# Fitting a minibinder to a RidA family protein

A glutamate sits at the end of a helix in this target, a RidA family protein from Paracoccaceae, beside a surface rich in alanine. An 83-residue minibinder was varied against this site, with each variant compared with the current lead, the best design so far. All structures and binding effects described here were computed, not measured in a laboratory.

Target sequence: MGPAPLSPAVVIEDFVYLSGQVGIDPATGKIVEGGIEEQTRQTMENIKALLAAEGLTPDHVVKSLCFITDVANFTAMNGVYKTYFADPKPARSTVGIVLADPTLLVEIEVIAHRRAA

Starting binder: GKKIEIAEYPSGNRVYVIIQPPQIIGGKKVLEVVLAIRDKDNKLLFAGLLIVPFKEYKDDEEAKKELKKIAEEKWPEVLKKYQ

A model of the two together, with the target as the first chain:
Amino acid sequence: MGPAPLSPAVVIEDFVYLSGQVGIDPATGKIVEGGIEEQTRQTMENIKALLAAEGLTPDHVVKSLCFITDVANFTAMNGVYKTYFADPKPARSTVGIVLADPTLLVEIEVIAHRRAA
Amino acid sequence: GKKIEIAEYPSGNRVYVIIQPPQIIGGKKVLEVVLAIRDKDNKLLFAGLLIVPFKEYKDDEEAKKELKKIAEEKWPEVLKKYQ
């Protein structure tokens, strides 16, 4: 099997769809140490990098999906997440799920629009 | 952000740095820079965020020289992978 069957970002007209990002340092390929706050921070930094590669910032995000593996982590995840967005914040859903690697605590996926900011 | 191509490899892969607006982190002004790598068909292969000391570069050539050096120091394995 070749590389993962996904694109980090797909651009159609003004919309940019990002694959879900997790708390992995892209330079090392390793899950960052610490808990939900450190993984959320790395996740959001990964999102920022992908947006920047497409000429965008978090201000262009219109929708996010937040996946957490333990709903008790909701408040801690929010505390980090909210620092990345000014008002108006993106539309959002947050759900509890199981991730393939049990050490991953969070995955966040965003949709951005070039004219949202 | 200002986008500067810092390398083009024999593979056809091209490496960019994208300078983001400056940020205050821990009371210190820093520059956020994205390293992005695209293949010959402009498909994004890699993007990662670097925090570097804040500096107002006088022109693109100065920025290219300094940011290329920082990227090579911080992420040599990433750059090697895509050569």

The starting binder laid Ile18, Val34, Leu44 and Ala47 against the target helix, while its Arg38 reached the glutamate, Glu54. Binder residues Phe46, Trp75 and Val78 met a target loop at Pro26 and Ala27.

## Val34Ala, Arg38Tyr and Leu44Thr

When these changes were engineered into the binder, it became a far looser predicted partner. Val34 had covered target Ala49 and Ala52, and Leu44 had covered Ala53. Arg38 had formed a salt bridge with target Glu54 and a hydrogen bond to the Ala53 backbone. The variant could not be placed reliably, plausibly because it gave up both nonpolar bulk and a positive charge.

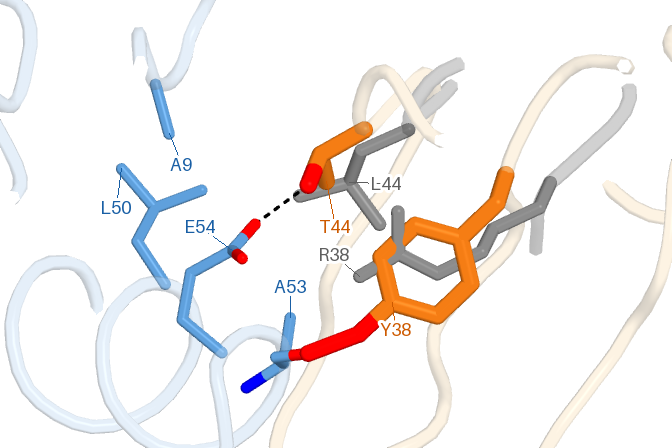
Leu44Thr and Arg38Tyr near target Ala9, Leu50, Ala53 and Glu54, with old side chains gray, new ones orange and target residues blue. These views use one predicted model apiece and draw its polar contacts as dashes; a bond that most other predictions lack is treated as absent in the text.

## Leu45Gln

Once Leu45Gln was made, the predicted interaction strengthened, and this variant became the current lead. The leucine, on a binder strand, had made no consistent target contact, whereas glutamine grazed target Pro8. A polar side chain may suit this edge of the interface, although so light a touch hardly explains the gain.

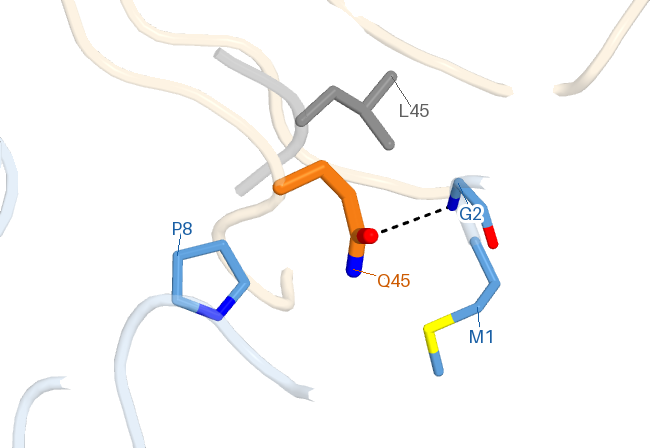
Leu45Gln with target Met1, Gly2 and Pro8.

## Leu49Val

As for Leu49Val, the binder was predicted to bind about as well as before. Leucine had brushed target Glu45 and Ala49, while valine, on the same strand, settled against Ala49 alone. The firmer contact brought no evident advantage, and leucine stayed.

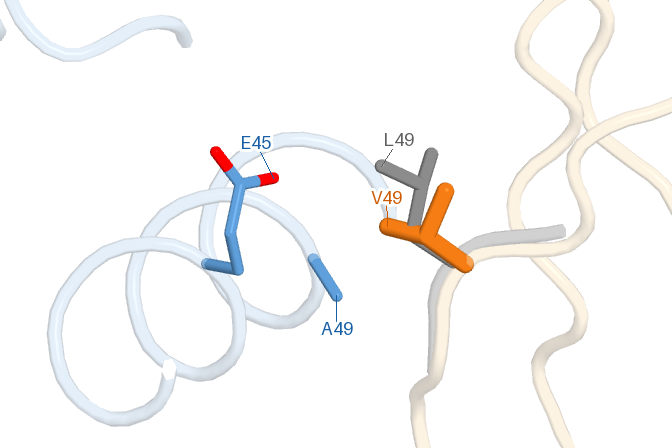
Leu49Val with target Glu45 and Ala49.

## Gln23Glu and Trp75Tyr

The modelled complex with this variant was tighter, and both changes were carried forward. Binder position 23 had no persistent target contact in either form. In a binder loop, Tyr75 lay against target Pro26 and Ala27 as tryptophan had, although binder Val78 lost its contact with Ala27. Aromatic rings generally stack well on proline, but the contacts did not reveal which change helped.

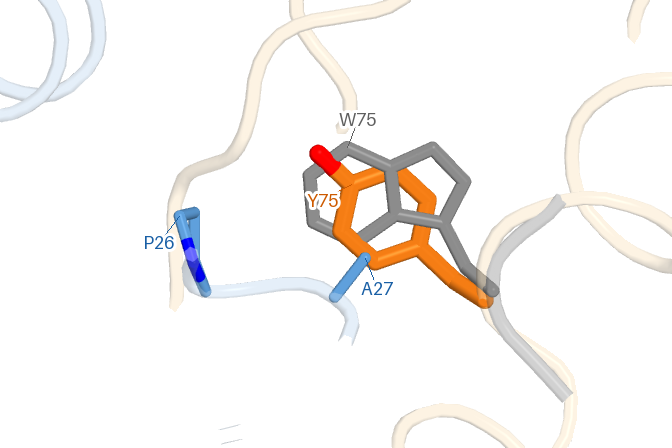
Trp75Tyr with target Pro26 and Ala27.

## Lys43Arg, Ile51Val and Glu73Lys

Consider this trio, which greatly worsened predicted binding and left the binder's placement uncertain. The original residues lay in a loop, a strand and a helix, respectively, and none had held the target. An effect on the binder's own fold was possible, but the interface offered no explanation.

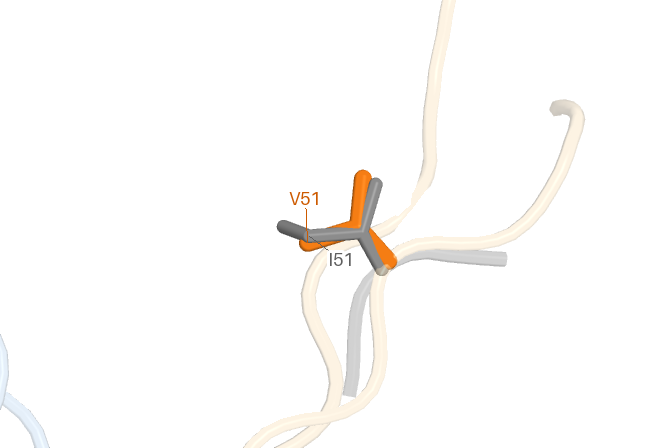
Ile51Val, overlaid on the earlier design's pose, with no target residue near enough to draw.

## Lys43Arg, Leu50Ile and Val52Ile

With these changes built in, the target was expected to find the binder an essentially unchanged partner, and none was retained. Each preserved side-chain character, and none of the positions engaged the target before or after. Lys43Arg was therefore unlikely to have caused the preceding loss by itself.

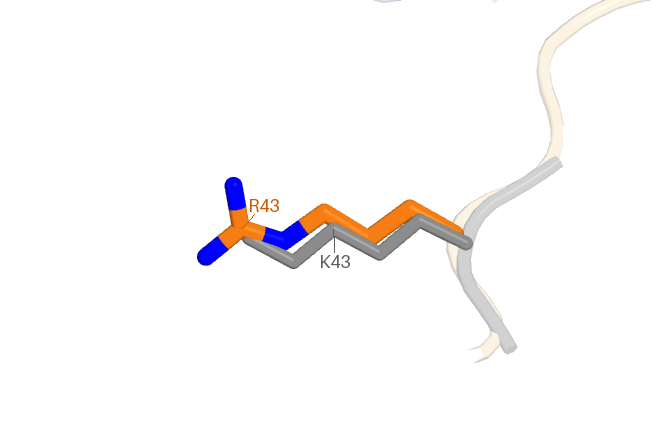
Lys43Arg, with no target residue within drawing range.

## Gln20Tyr, Leu44Tyr and Tyr75Phe

Once these changes were made, the predicted interaction was severely undermined, and no dependable binding arrangement emerged. In the current lead, Gln20 had skimmed target Ala52, Leu44 had rested on Ala53 and Glu54, and Tyr75 had covered Pro26 and Ala27. The new tyrosines may have crowded the helix end, though the hydroxyl lost at position 75 could also have mattered.

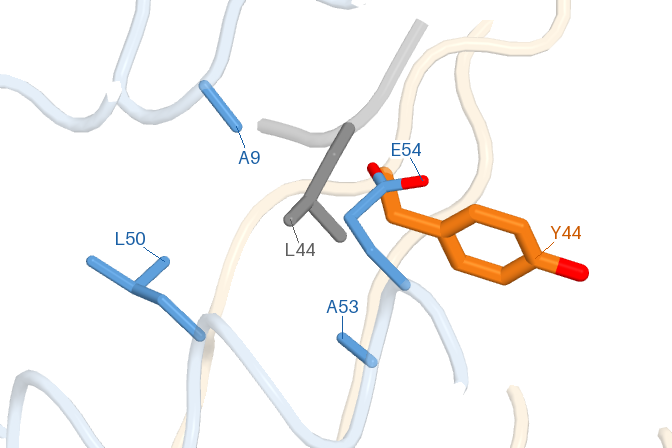
Leu44Tyr, superimposed on the earlier pose, with target Ala9, Leu50, Ala53 and Glu54.

## Ile18Gln, Gln45His and Tyr82Met

As for this combination, the binder ended up with much weaker predicted binding and no trustworthy position on the target. Ile18 had sat against target Ala53, Gln45 had only grazed Pro8, and Tyr82 had made no lasting contact. Placing a polar amide against alanine's methyl group was a plausible cost, though it was not tested alone.

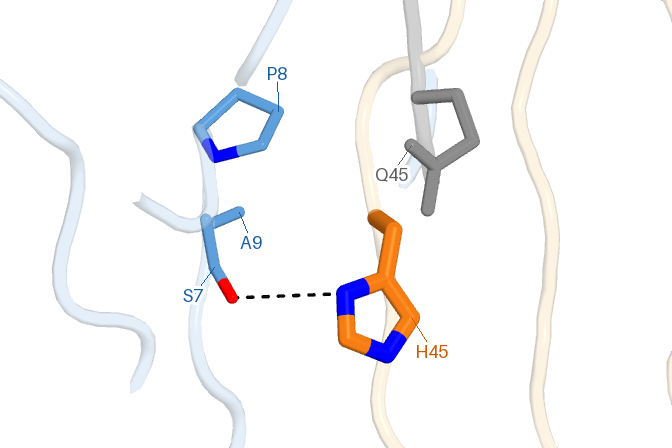
Gln45His with target Ser7, Pro8 and Ala9.

## Glu32Leu and Arg38Tyr

The complex with this variant was predicted to be far less tight, and its geometry was unresolved. Binder Glu32 had only a marginal contact with target Lys48 in the current lead. Arg38, on the same strand, had gripped both Glu54 and the Ala53 backbone. Since tyrosine cannot supply that salt bridge, it was the likelier cause.

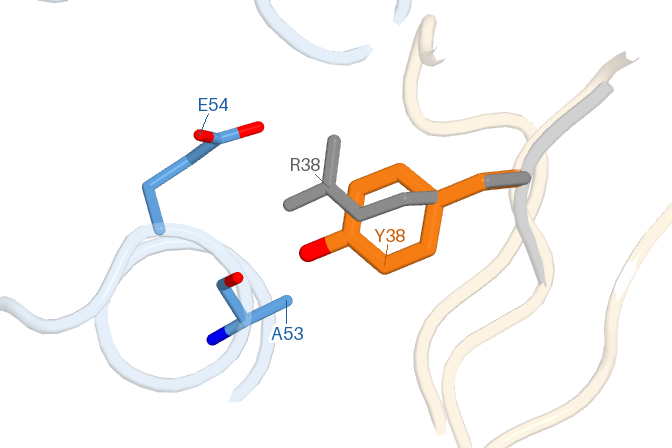
Arg38Tyr, laid over the earlier pose, with target Ala53 and Glu54.

## Leu44Ala, Phe46Trp and Tyr75Leu

Consider these changes, which sharply reduced predicted binding and yielded no credible docking. Alanine shortened the side chain that had met target Ala53 and Glu54. At the target loop, tryptophan enlarged the ring facing Pro26, while leucine removed the ring over Pro26 and Ala27. Both patches were altered, so the loss could not be assigned.

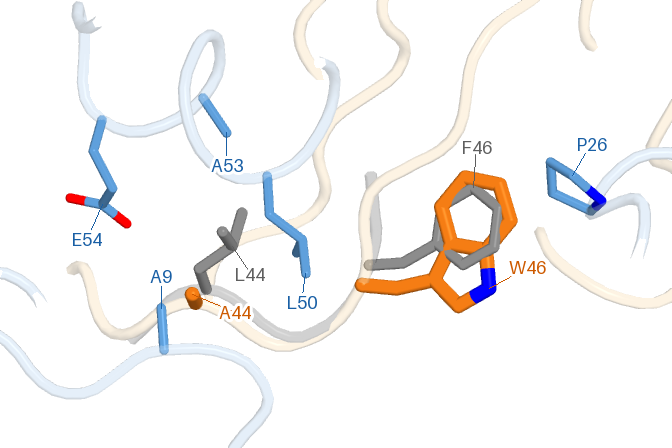
Leu44Ala and Phe46Trp with target Ala9, Pro26, Leu50, Ala53 and Glu54.

## Arg38Phe and Lys74Tyr

Engineering in this pair gave the target a much looser predicted partner, one that could not be positioned with confidence. Binder Lys74 had merely brushed target Ala27. Phenylalanine at position 38 could neither pair with target Glu54 nor donate a side-chain hydrogen bond to the Ala53 backbone, which again pointed to the missing arginine.

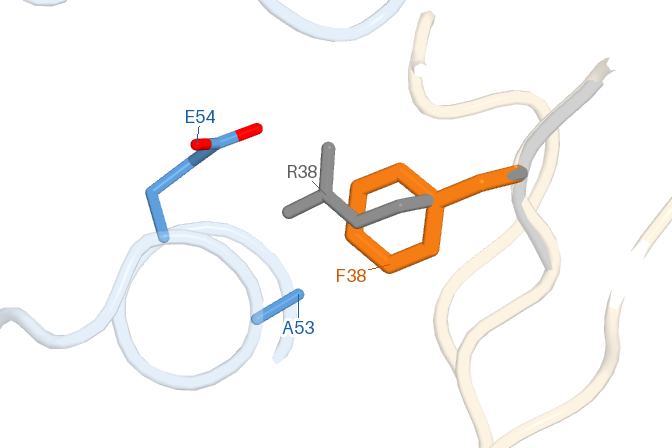
Arg38Phe, placed on the earlier pose, with target Ala53 and Glu54.

## Val34Ile

Once Val34Ile was made, the predicted interaction remained about as strong, and the current lead stood. Isoleucine covered target Ala49 and Ala52 just as valine had. Both are nonpolar, β-branched residues suited to a strand, and the extra carbon was apparently accommodated without benefit.

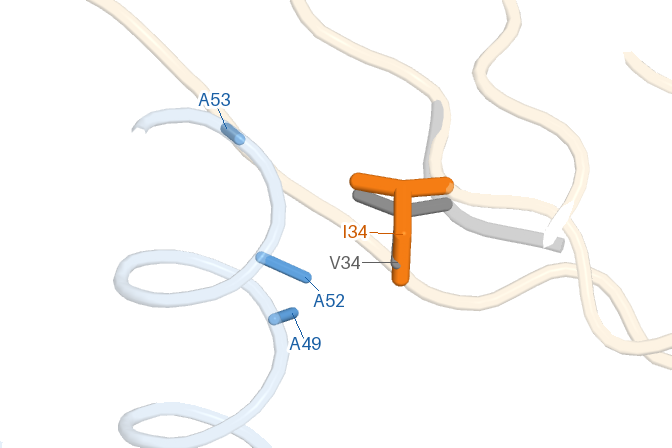
Val34Ile with target Ala49, Ala52 and Ala53.

## Ile18Leu and Ala36Tyr

As for this pair, predicted binding ended up far worse, with no reliable model of the complex. Both strand positions had faced target Ala53, Ile18 closely and Ala36 only lightly. Tyrosine may have been too large for the gap, although leucine's different branching could have contributed.

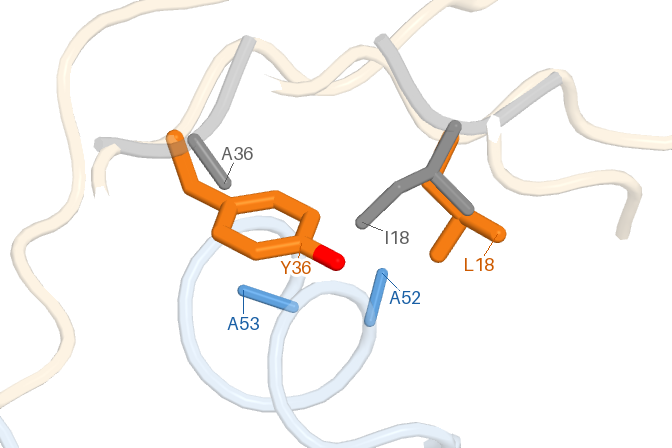
Ile18Leu and Ala36Tyr, mapped onto the earlier pose, with target Ala52 and Ala53.

## Ala36Phe and Phe46Trp

This variant's computed complex was much less tight than that of the current lead. Phe36 pressed on target Ala53, and Trp46 kept the Pro26 contact while adding a hydrogen bond to its backbone. However, binder Ile18 left target Ala53, and binder Leu44 left Glu54. The larger side chains seemed to gain local contacts by displacing established ones.

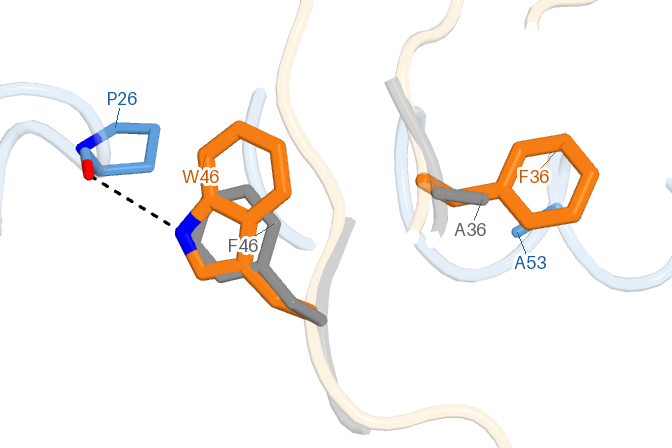
Phe46Trp and Ala36Phe with target Pro26 and Ala53.

## Gly26Asp, Val34Ile and Glu73Lys

Consider this set, which improved predicted binding and became the current lead. Ile34 now reached target Ala53 as well as Ala49 and Ala52. Binder positions 26, in a loop, and 73, in a helix, had no regular target contact before or after. Because Val34Ile alone had made little difference, the gain apparently required at least one of the other changes, for reasons the contacts did not show.

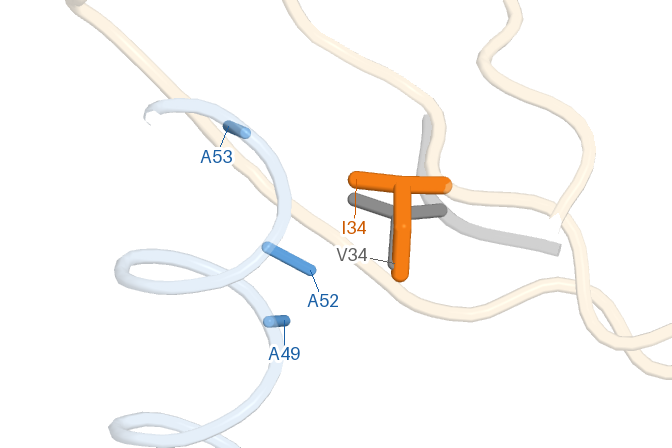
Val34Ile beside target Ala49, Ala52 and Ala53.

## Ile34Ser and Arg38Val

With these changes introduced, the target was predicted to find the binder a far looser partner. Small, polar Ser34 kept target Ala49 but lost Ala52 and Ala53, and Val38 replaced neither of arginine's polar bonds. Binder Ile18 and Leu44 also lost their contacts with target Ala53 and Glu54, respectively.

Binder Gln20 now met target Ala52, and binder Glu32 formed a salt bridge with Lys48, though it also approached the like-charged Glu45. These additions evidently did not compensate.

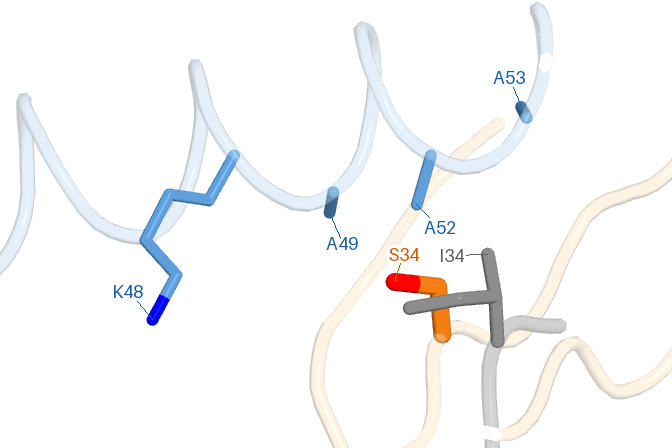
Ile34Ser with target Lys48, Ala49, Ala52 and Ala53.

## Ile18Val, Ala47Met and Tyr75Glu

Once these changes were made, the modelled interaction was greatly weakened, and the binder's location became uncertain. Valine shortened the side chain facing target Ala53. Methionine added length where Ala47 had nestled against target Ala49 and Leu50, and glutamate brought a charge to the nonpolar Pro26 and Ala27. Any of these could have contributed.

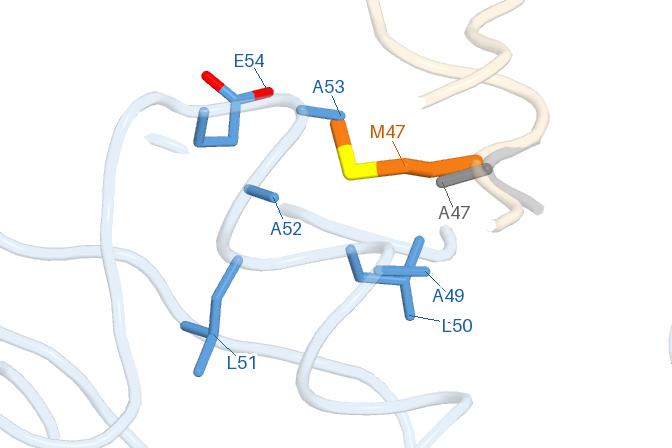
Ala47Met, set on the earlier pose, with target Ala49, Leu50, Leu51, Ala52, Ala53 and Glu54.

## The resulting design and its interface

The best design overall carried Gln23Glu, Gly26Asp, Val34Ile, Leu45Gln, Glu73Lys and Trp75Tyr. It was predicted to bind far better than the starting binder, with a confidently modelled interface.

Final binder: GKKIEIAEYPSGNRVYVIIQPPEIIDGKKVLEVILAIRDKDNKLQFAGLLIVPFKEYKDDEEAKKELKKIAEKKYPEVLKKYQ

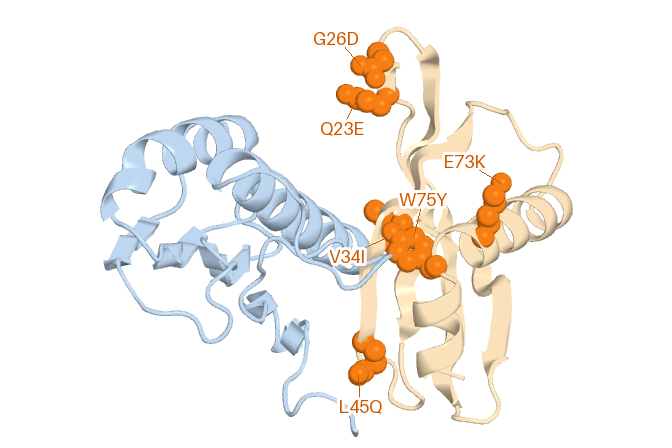
The final complex, with the target pale blue, the binder pale orange and side chains that differ from the start shown as orange spheres.

The predictions favored medium-sized aliphatic side chains against the target helix: Ile18 on Ala53, isoleucine or valine at position 34 over Ala49 and Ala52, and Leu44 against Ala53, Glu54 and the neighboring strand's Ala9. They favored arginine at binder position 38, where it could pair with target Glu54 and hydrogen-bond to the Ala53 backbone. Small residues appeared to suit the close approaches, with binder Ala36 beside target Ala53 and binder Ala47 against target Ala49 and Leu50.

At the target's Pro26 and Ala27, the favored arrangement was a pair of aromatic rings, Phe46 and Tyr75. At the interface edge, glutamine was preferred to leucine at binder position 45.

The predictions argued against removing Arg38, adding bulk at binder positions 36, 46 or 47, and putting small or polar residues in place of the aliphatic contacts. These cautions all came from variants with several changes, so they apply more firmly to the overall pattern than to any single substitution.